User: The target is a DUF3575 domain-containing protein from Bacteroidota.

Target sequence: MKRIIPALFFALTILPLQAQNRIFDMEPKSPSMIAKISFIAPKLIAEIAPSQNFTFVVGFWLKTSFWDYNEWAPSSQPYVSPSFTLEPRYYFNLEDRHHKGKTTRYYSGWYISLPFNIEFPDLLYSIGGTIGFQYTMGRRWYWNLSMGPGFTFSDSRFHFSGAGDFGLGIILNKM

Starting minibinder: QKHHHGYPISKEDFLKILIAQADFLFKVLDAIKKEIIETGENEEEDLKNYEIARELVIKYLFDQFVGYLLS

Here is the predicted structure of the unmutated complex.
């Protein structure tokens, strides 16, 4: 635990960032990477863009819990679950937004996605299909909201569930 | 193995993690505020977004601290 968390922060902060400050110009030509921090639950995020409309979002955060699921009662001690997300996204209205004079900076637009999440150590997996919206505000602030169906898999059992995300944070790329 | 809580940790270690999170988040927020003031572009909008983010960070940290006190 103690050594894994600092190492993950260090690894995320030293990833090579060759990305431009503006991912969607008139003619983007190469993949880029958008590094972000979400503030609501602190998350470290990289949105990797191999093409104009398609990205992979990779996220890491520490999920905390004070609930004892075996007793369905508050726990006598805290629990921490390191959590990882991999989410391919397809933005389907970037060109339309660009033509209407709306911002597309740092992938501002509507998207569909397949978020995959894993929580350690119990290997609680979830996968969903979502529609969402991401928007860049001011110089480097962003928010996103997504919703859709999904299910969670644990101990060879799975349940239908919702899938979704709300992020509010800052883009770390050089301006 | 029969639970889905994550790693159990001591209250002392949880508090250390929470303090580290607070230190990190407020350092980022301070750096952002400095950049907004020094740059001046979109200052009004960026300061508004800063205040929203700051309030949410404080609420998150407070909720986590309440959990620590009650655990």

Model: All structures and binding outcomes here are predictions drawn from modelled interfaces, not measurements.

User: The first round is I32V. The binder's Ile32, in helix 1, rests against target Trp141 and Ile170. Does this tend to improve or spoil binding?

Model: It is predicted to improve it, so Val32 joins the working design. Valine keeps Trp141 and gives up Ile170, while binder Leu29 gains target Phe39 and binder Glu35 forms a salt bridge with target Arg139. The shorter side chain may let the helix settle more comfortably.

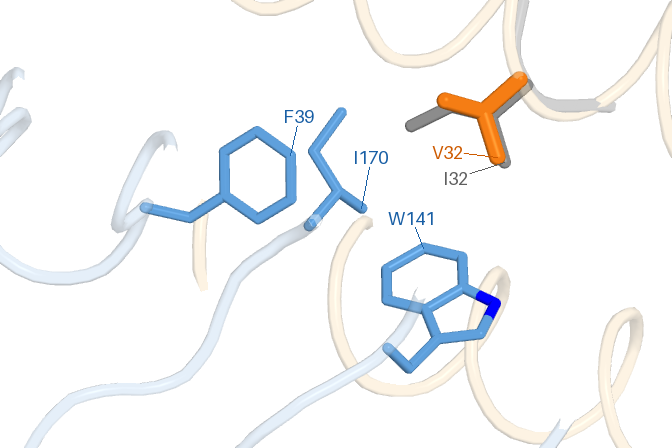
I32V near target Phe39, Trp141 and Ile170, with the old side chain gray, the new one orange and target residues blue. These views use one predicted model apiece and draw its polar contacts as dashes; the text follows the consensus of the predictions, so the two can differ.

User: Next come E35D and E43V together. Glu35 forms salt bridges with target Arg139 and Arg140, while Glu43, in helix 2, has no lasting target contact. Is binding gained or reduced?

Model: Reduced, the prediction says, so the pair is dropped. Asp35 keeps both salt bridges, though it no longer nestles against Arg140, and Val43 makes no stable contact. This round cannot separate their effects.

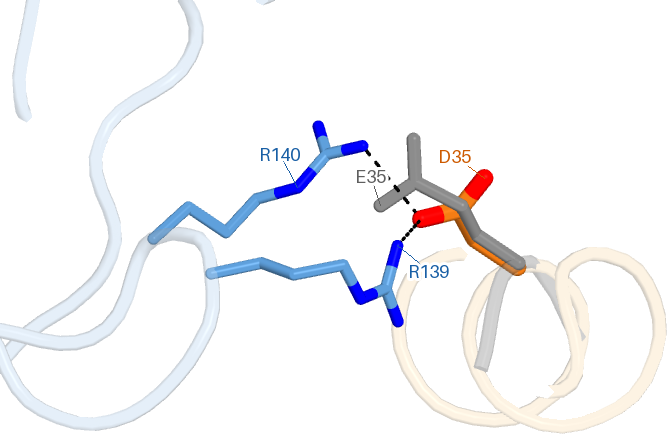
E35D beside target Arg139 and Arg140.

User: Leu56, in helix 2, touches target Ile40. Would L56F strengthen the binder's grip?

Model: No, predicted binding stays roughly where it was, and Leu56 remains. The ring keeps Ile40 and also reaches target Phe166 and Leu168, but the extra hydrophobic contact brings no evident benefit.

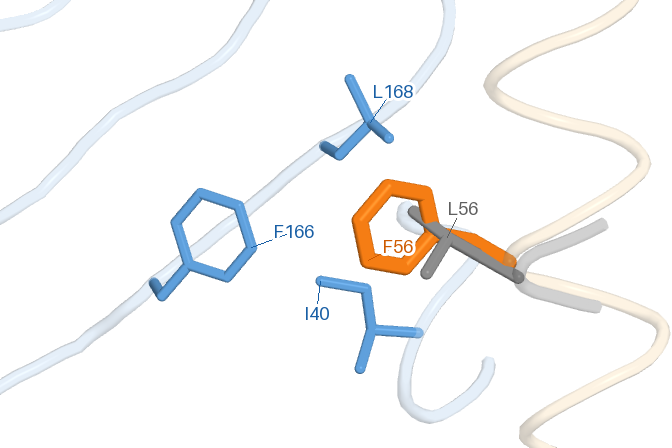
L56F with target Ile40, Phe166 and Leu168.

User: Pro8, in the binder's N-terminal loop, lies against target Gln77 and Tyr79. Is P8M likely to be harmful?

Model: No, it is predicted to be neutral, and the working design keeps Pro8. Methionine touches the same residues, which suggests that proline's rigid ring is not essential here.

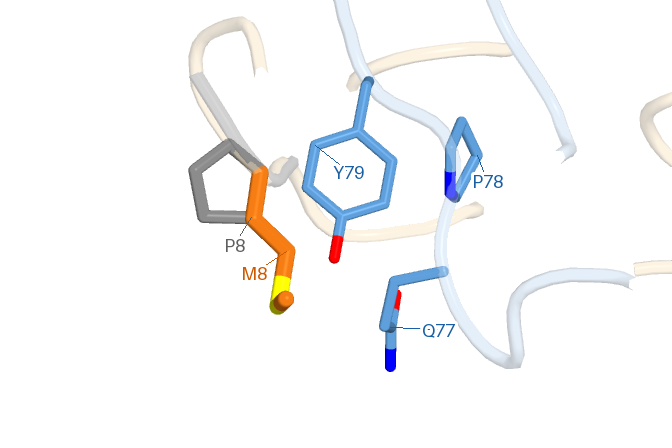
P8M alongside target Gln77, Pro78 and Tyr79.

User: In that loop, His5 contacts target Tyr69, and its backbone hydrogen-bonds to target Ser81 and Asp122. Does H5W help or hurt?

Model: It is predicted to hurt, so it is set aside. Tryptophan preserves those interactions and adds target Leu124, but binder His4 loses its contact with Asp122. The larger ring may disturb its neighbour's fit.

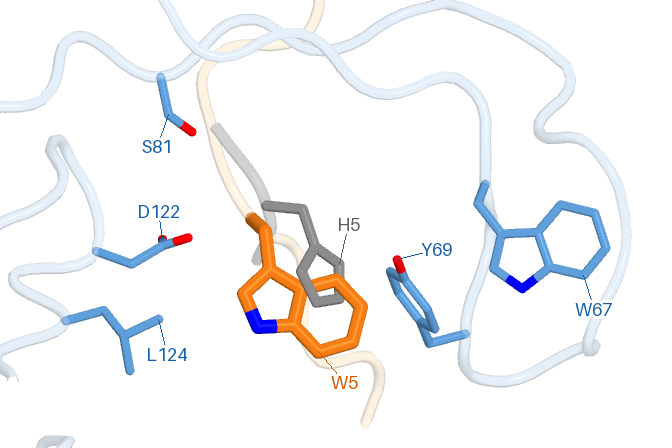
H5W among target Trp67, Tyr69, Ser81, Asp122 and Leu124.

User: Now E35D alone, shortening the side chain that pairs with target Arg139 and Arg140. Is binding gained or reduced?

Model: Gained, by prediction, and Asp35 is carried forward. Both salt bridges survive, and Arg140 picks up a contact with binder Ile36 and a salt bridge with binder Asp46. The shorter acid may leave that arginine room for other partners. This also points to E43V as the liability in the earlier pair, though its contacts don't show why.

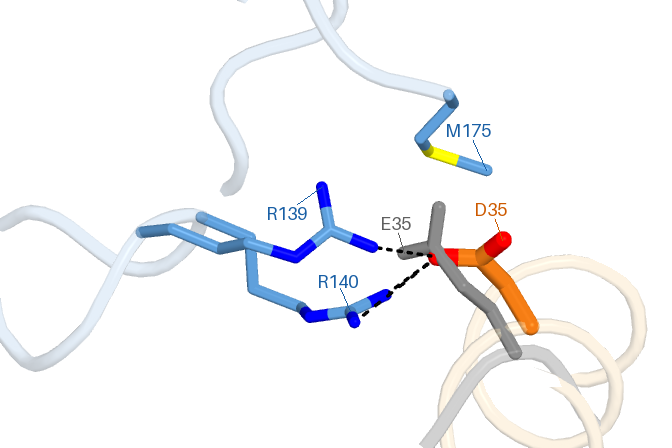
E35D with target Arg139, Arg140 and Met175.

User: In this working design, His5 leans on target Tyr79, with a backbone hydrogen bond to target Ser81. Would H5K tighten the grip?

Model: No, the predicted grip is far weaker, so His5 stays. Lysine keeps Tyr79 and forms a salt bridge with target Asp68, but the Ser81 bond disappears, as do the Ile36 and Asp46 contacts with Arg140. The new charge pair apparently cannot make up for those losses.

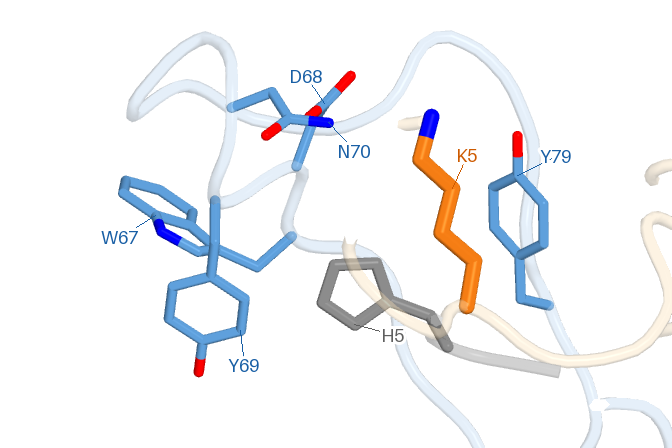
H5K near target Trp67, Asp68, Tyr69, Asn70 and Tyr79.

User: The next round combines G6L and Y60R. The backbone of Gly6 hydrogen-bonds to target Ser81, and Tyr60, in helix 2, covers target Ile40, Ala41 and Pro42. Is this likely to be harmful?

Model: Yes, predicted binding falls sharply, and neither is kept. Leu6 only grazes target Asp122, and both it and His5 lose the bond to Ser81. Arg60 holds on to Ile40 and reaches target Trp67 and Asp68, forming a salt bridge with the latter, but leaves Ala41 and Pro42. Either change could be responsible.

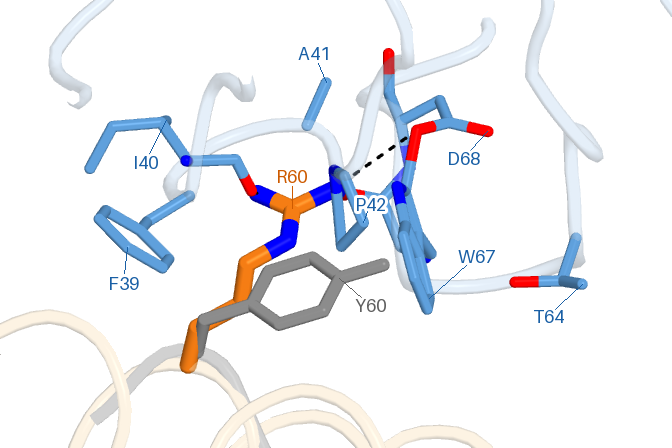
Y60R with target Phe39, Ile40, Ala41, Pro42, Thr64, Trp67 and Asp68.

User: What about H5E with D63N? His5 has its contacts with target Tyr79 and Ser81, while Asp63, in helix 2, has no regular partner on the target. Do they improve or spoil binding?

Model: They are predicted to spoil it badly, so both are discarded. Glu5 merely brushes target Tyr79, Ser81 and Asp122, and Asn63 finds no partner either. The loosened loop is the likelier cause, though the pair cannot establish that.

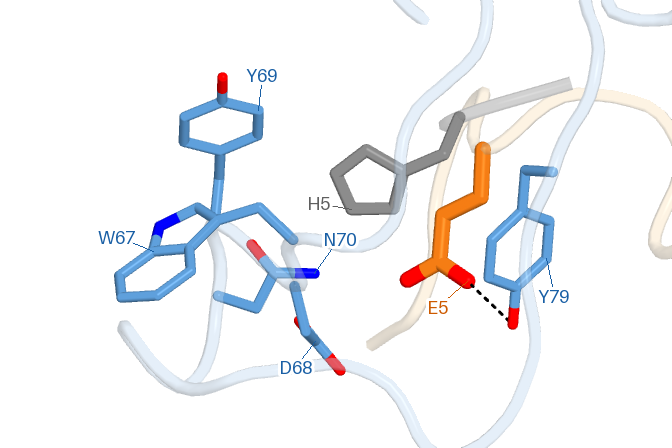
H5E near target Trp67, Asp68, Tyr69, Asn70 and Tyr79.

User: And with H5E by itself, replacing the same histidine beside target Tyr79 and Ser81, is binding gained or reduced?

Model: Greatly reduced in the prediction, so this change suffices to do the damage, and His5 stays. Glutamate touches Tyr79 but lacks the Ser81 bond. Nearby target Asp68 and Asp122 might repel it, but lysine also fared badly, so histidine's compact, mostly uncharged ring probably matters more than the sign of the charge.

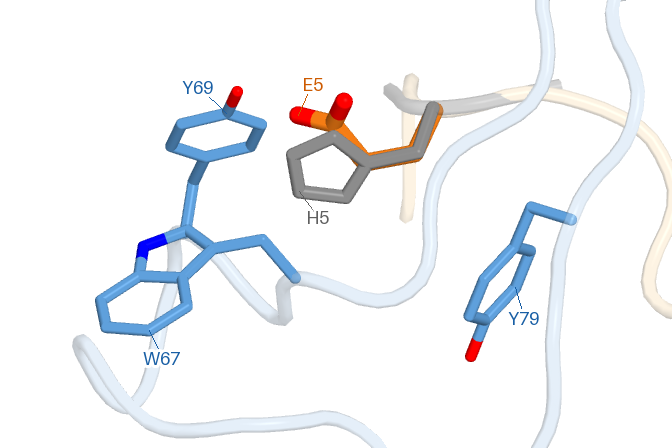
H5E beside target Trp67, Tyr69 and Tyr79.

User: Would G6S, at the glycine whose backbone bonds to target Ser81, give a firmer hold?

Model: No, the modelled hold is much weaker, and Gly6 is retained. Serine touches target Tyr79 and makes its own hydrogen bond to Ser81, yet His5 loses its backbone bond there. The loop may need a conformation or close approach that glycine allows most easily.

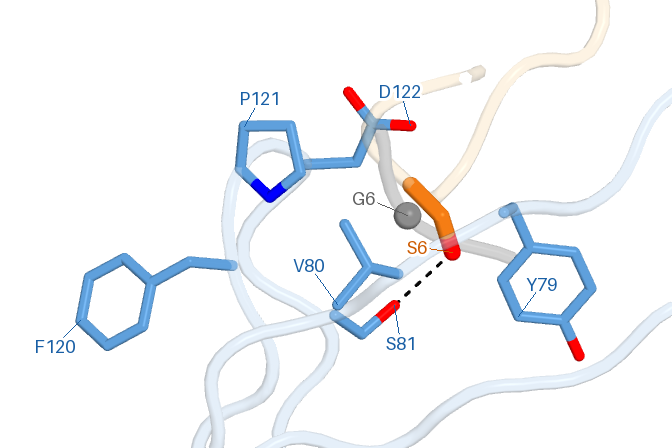
G6S among target Tyr79, Val80, Ser81, Phe120, Pro121 and Asp122.

User: Val57, in helix 2, sits against target Phe39. Is V57L likely to do harm?

Model: Yes, it is expected to be harmful, so Val57 stays. Leucine only skims target Phe39 and Ile40, and binder Ala53 loses Phe39 too. The longer side chain may hold the helix away from this patch.

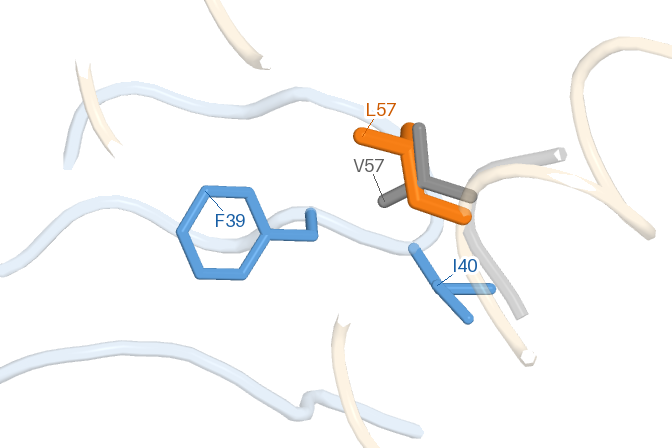
V57L next to target Phe39 and Ile40.

User: Now G6I with Y7M. Gly6 bonds to target Ser81, while Tyr7 pairs backbone to backbone with target Val80 and lies over target Pro82 and Pro121. Does binding tend to improve or suffer?

Model: It is predicted to suffer greatly, and the pair is rejected. Ile6 touches target Tyr79, Met7 retains only Pro121, and the backbone bonds to Ser81 and Val80 vanish. The loop seems to peel off the target strand, although the blame cannot be divided.

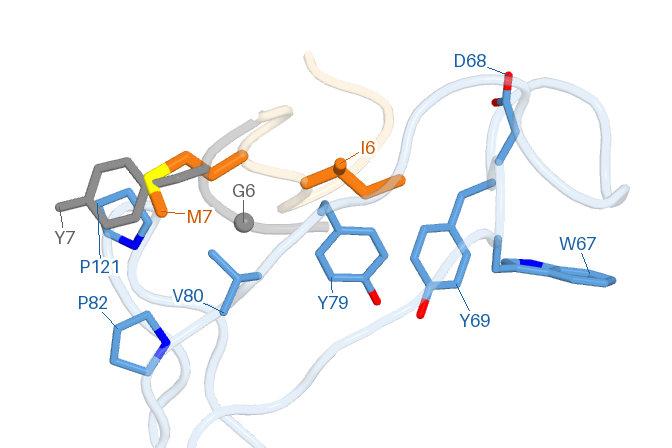
G6I and Y7M with target Trp67, Asp68, Tyr69, Tyr79, Val80, Pro82 and Pro121.

User: Is binding gained or reduced when G6V alone replaces that glycine next to target Ser81?

Model: Heavily reduced, as modelled, so Gly6 remains. Valine meets target Asn70 and Tyr79, but Tyr7 slips off target Pro82. Every Gly6 replacement so far has cost His5 its bond to Ser81, suggesting that a side chain here, polar or hydrophobic, displaces the loop.

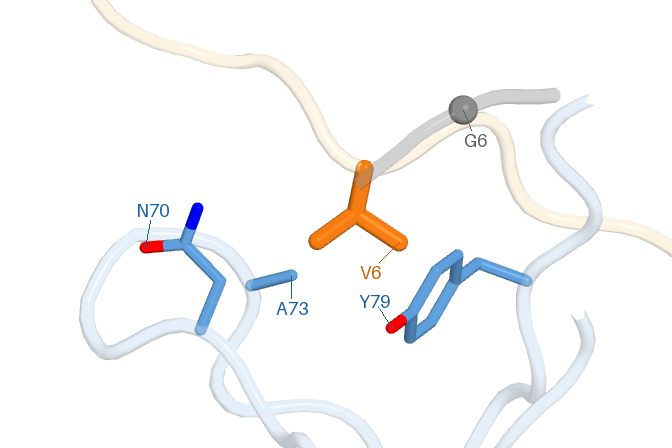
G6V near target Asn70, Ala73 and Tyr79, with the old binder overlaid on the new pose.

User: This round pairs T39V with L56G. The binder's Thr39, in helix 1, hydrogen-bonds to target Arg139, and Leu56 contacts target Ile40 and Leu168. Would they strengthen the grip?

Model: Yes, the predicted grip is far stronger, and both enter the working design. Val39 lies against target Gly138 and Arg139, while Gly56 scarcely reaches target Phe166. The binder shifts position, bringing its Phe24, Leu25 and Val28 onto target Phe39, Ile40 and Trp141, respectively. Removing leucine's bulk may permit the move, and valine may stabilize it, but neither change is tested alone.

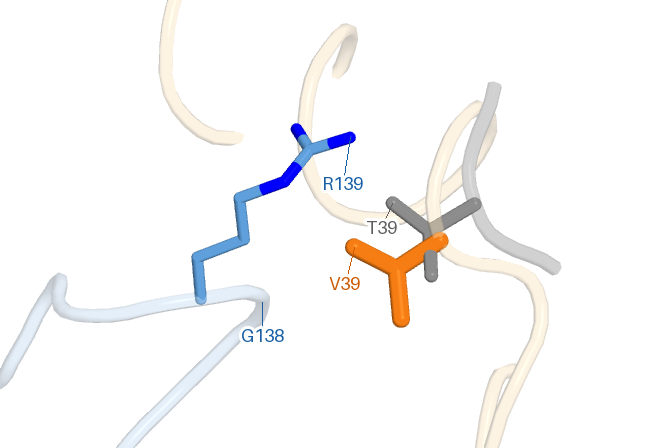
T39V beside target Gly138 and Arg139, with the old binder overlaid on the new pose.

User: Are Y7W and I52L together likely to be harmful? Tyr7 still bonds to target Val80 and covers target Pro82 and Pro121, and Ile52, in helix 2, touches target Trp143.

Model: No, they are predicted to be neutral, and neither is adopted. Trp7 loses the prolines but keeps the backbone pairing, and Leu52 still meets Trp143. The backbone pairing may matter more than the ring's contacts, unless the changes offset each other.

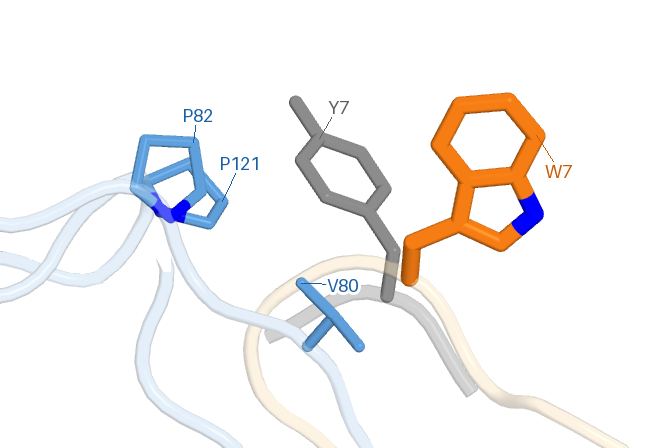
Y7W with target Val80, Pro82 and Pro121.

User: In helix 1, Ile36 contacts target Met137, and Glu38 forms a salt bridge with target Arg139. Do I36F and E38K improve or spoil binding?

Model: They are predicted to spoil it, so both are left out. Phe36 leaves Met137 and just grazes target Gly138, while Lys38 has no persistent contact. A poorly fitting ring and a positive charge near arginine are both plausible causes.

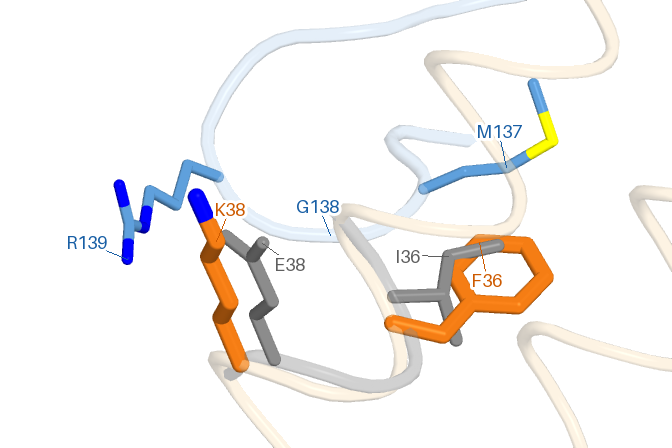
I36F and E38K near target Met137, Gly138 and Arg139.

User: Which design is best overall?

Model: The one carrying I32V, E35D, T39V and L56G, which is predicted to bind far better than the start, with a confidently modelled interface.

Final sequence: QKHHHGYPISKEDFLKILIAQADFLFKVLDAVKKDIIEVGENEEEDLKNYEIAREGVIKYLFDQFVGYLLS

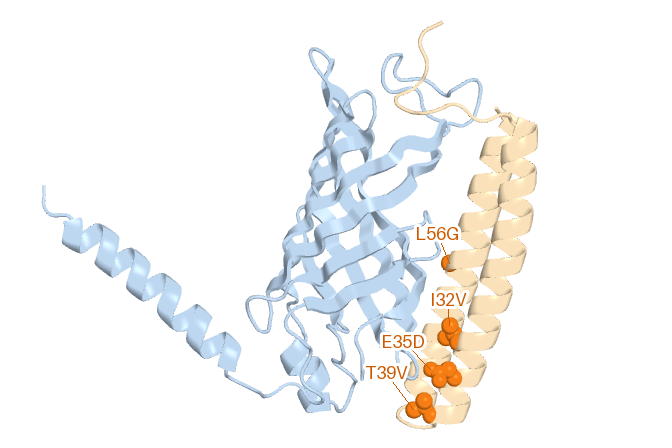
The whole final complex, with the target pale blue, the binder pale orange and the side chains that differ from the start as orange spheres.

User: What does this target want from a binder?

Model: The predictions favor a loop that hugs target residues 78 to 81 through backbone hydrogen bonds from binder His5, Tyr7 and Ile9. It does best with histidine at 5 and glycine at 6, while position 8 tolerates methionine.

On the helices, they favor hydrophobic side chains of the right size. Binder Phe14 meets target Phe66 and Pro78, and binder Phe24, Leu25, Val28 and Val32 cover target Phe39, Ile40, Met137 and Trp141. Binder Ile52, Ala53, Val57 and Tyr60 extend that surface over target Trp143 and Phe166. Valine suits 32 and 57, and Val39 with Gly56 is favored as a pair. Acidic side chains suit the basic edge, where binder Asp35 and Glu38 pair with target Arg139, and binder Glu45 with target Arg97.

The predictions argue against any side chain at binder position 6, lysine, glutamate or tryptophan at 5, leucine at 57, Phe36 with Lys38, and probably valine at 43. Added bulk or a new salt bridge is not expected to pay if it unseats the loop.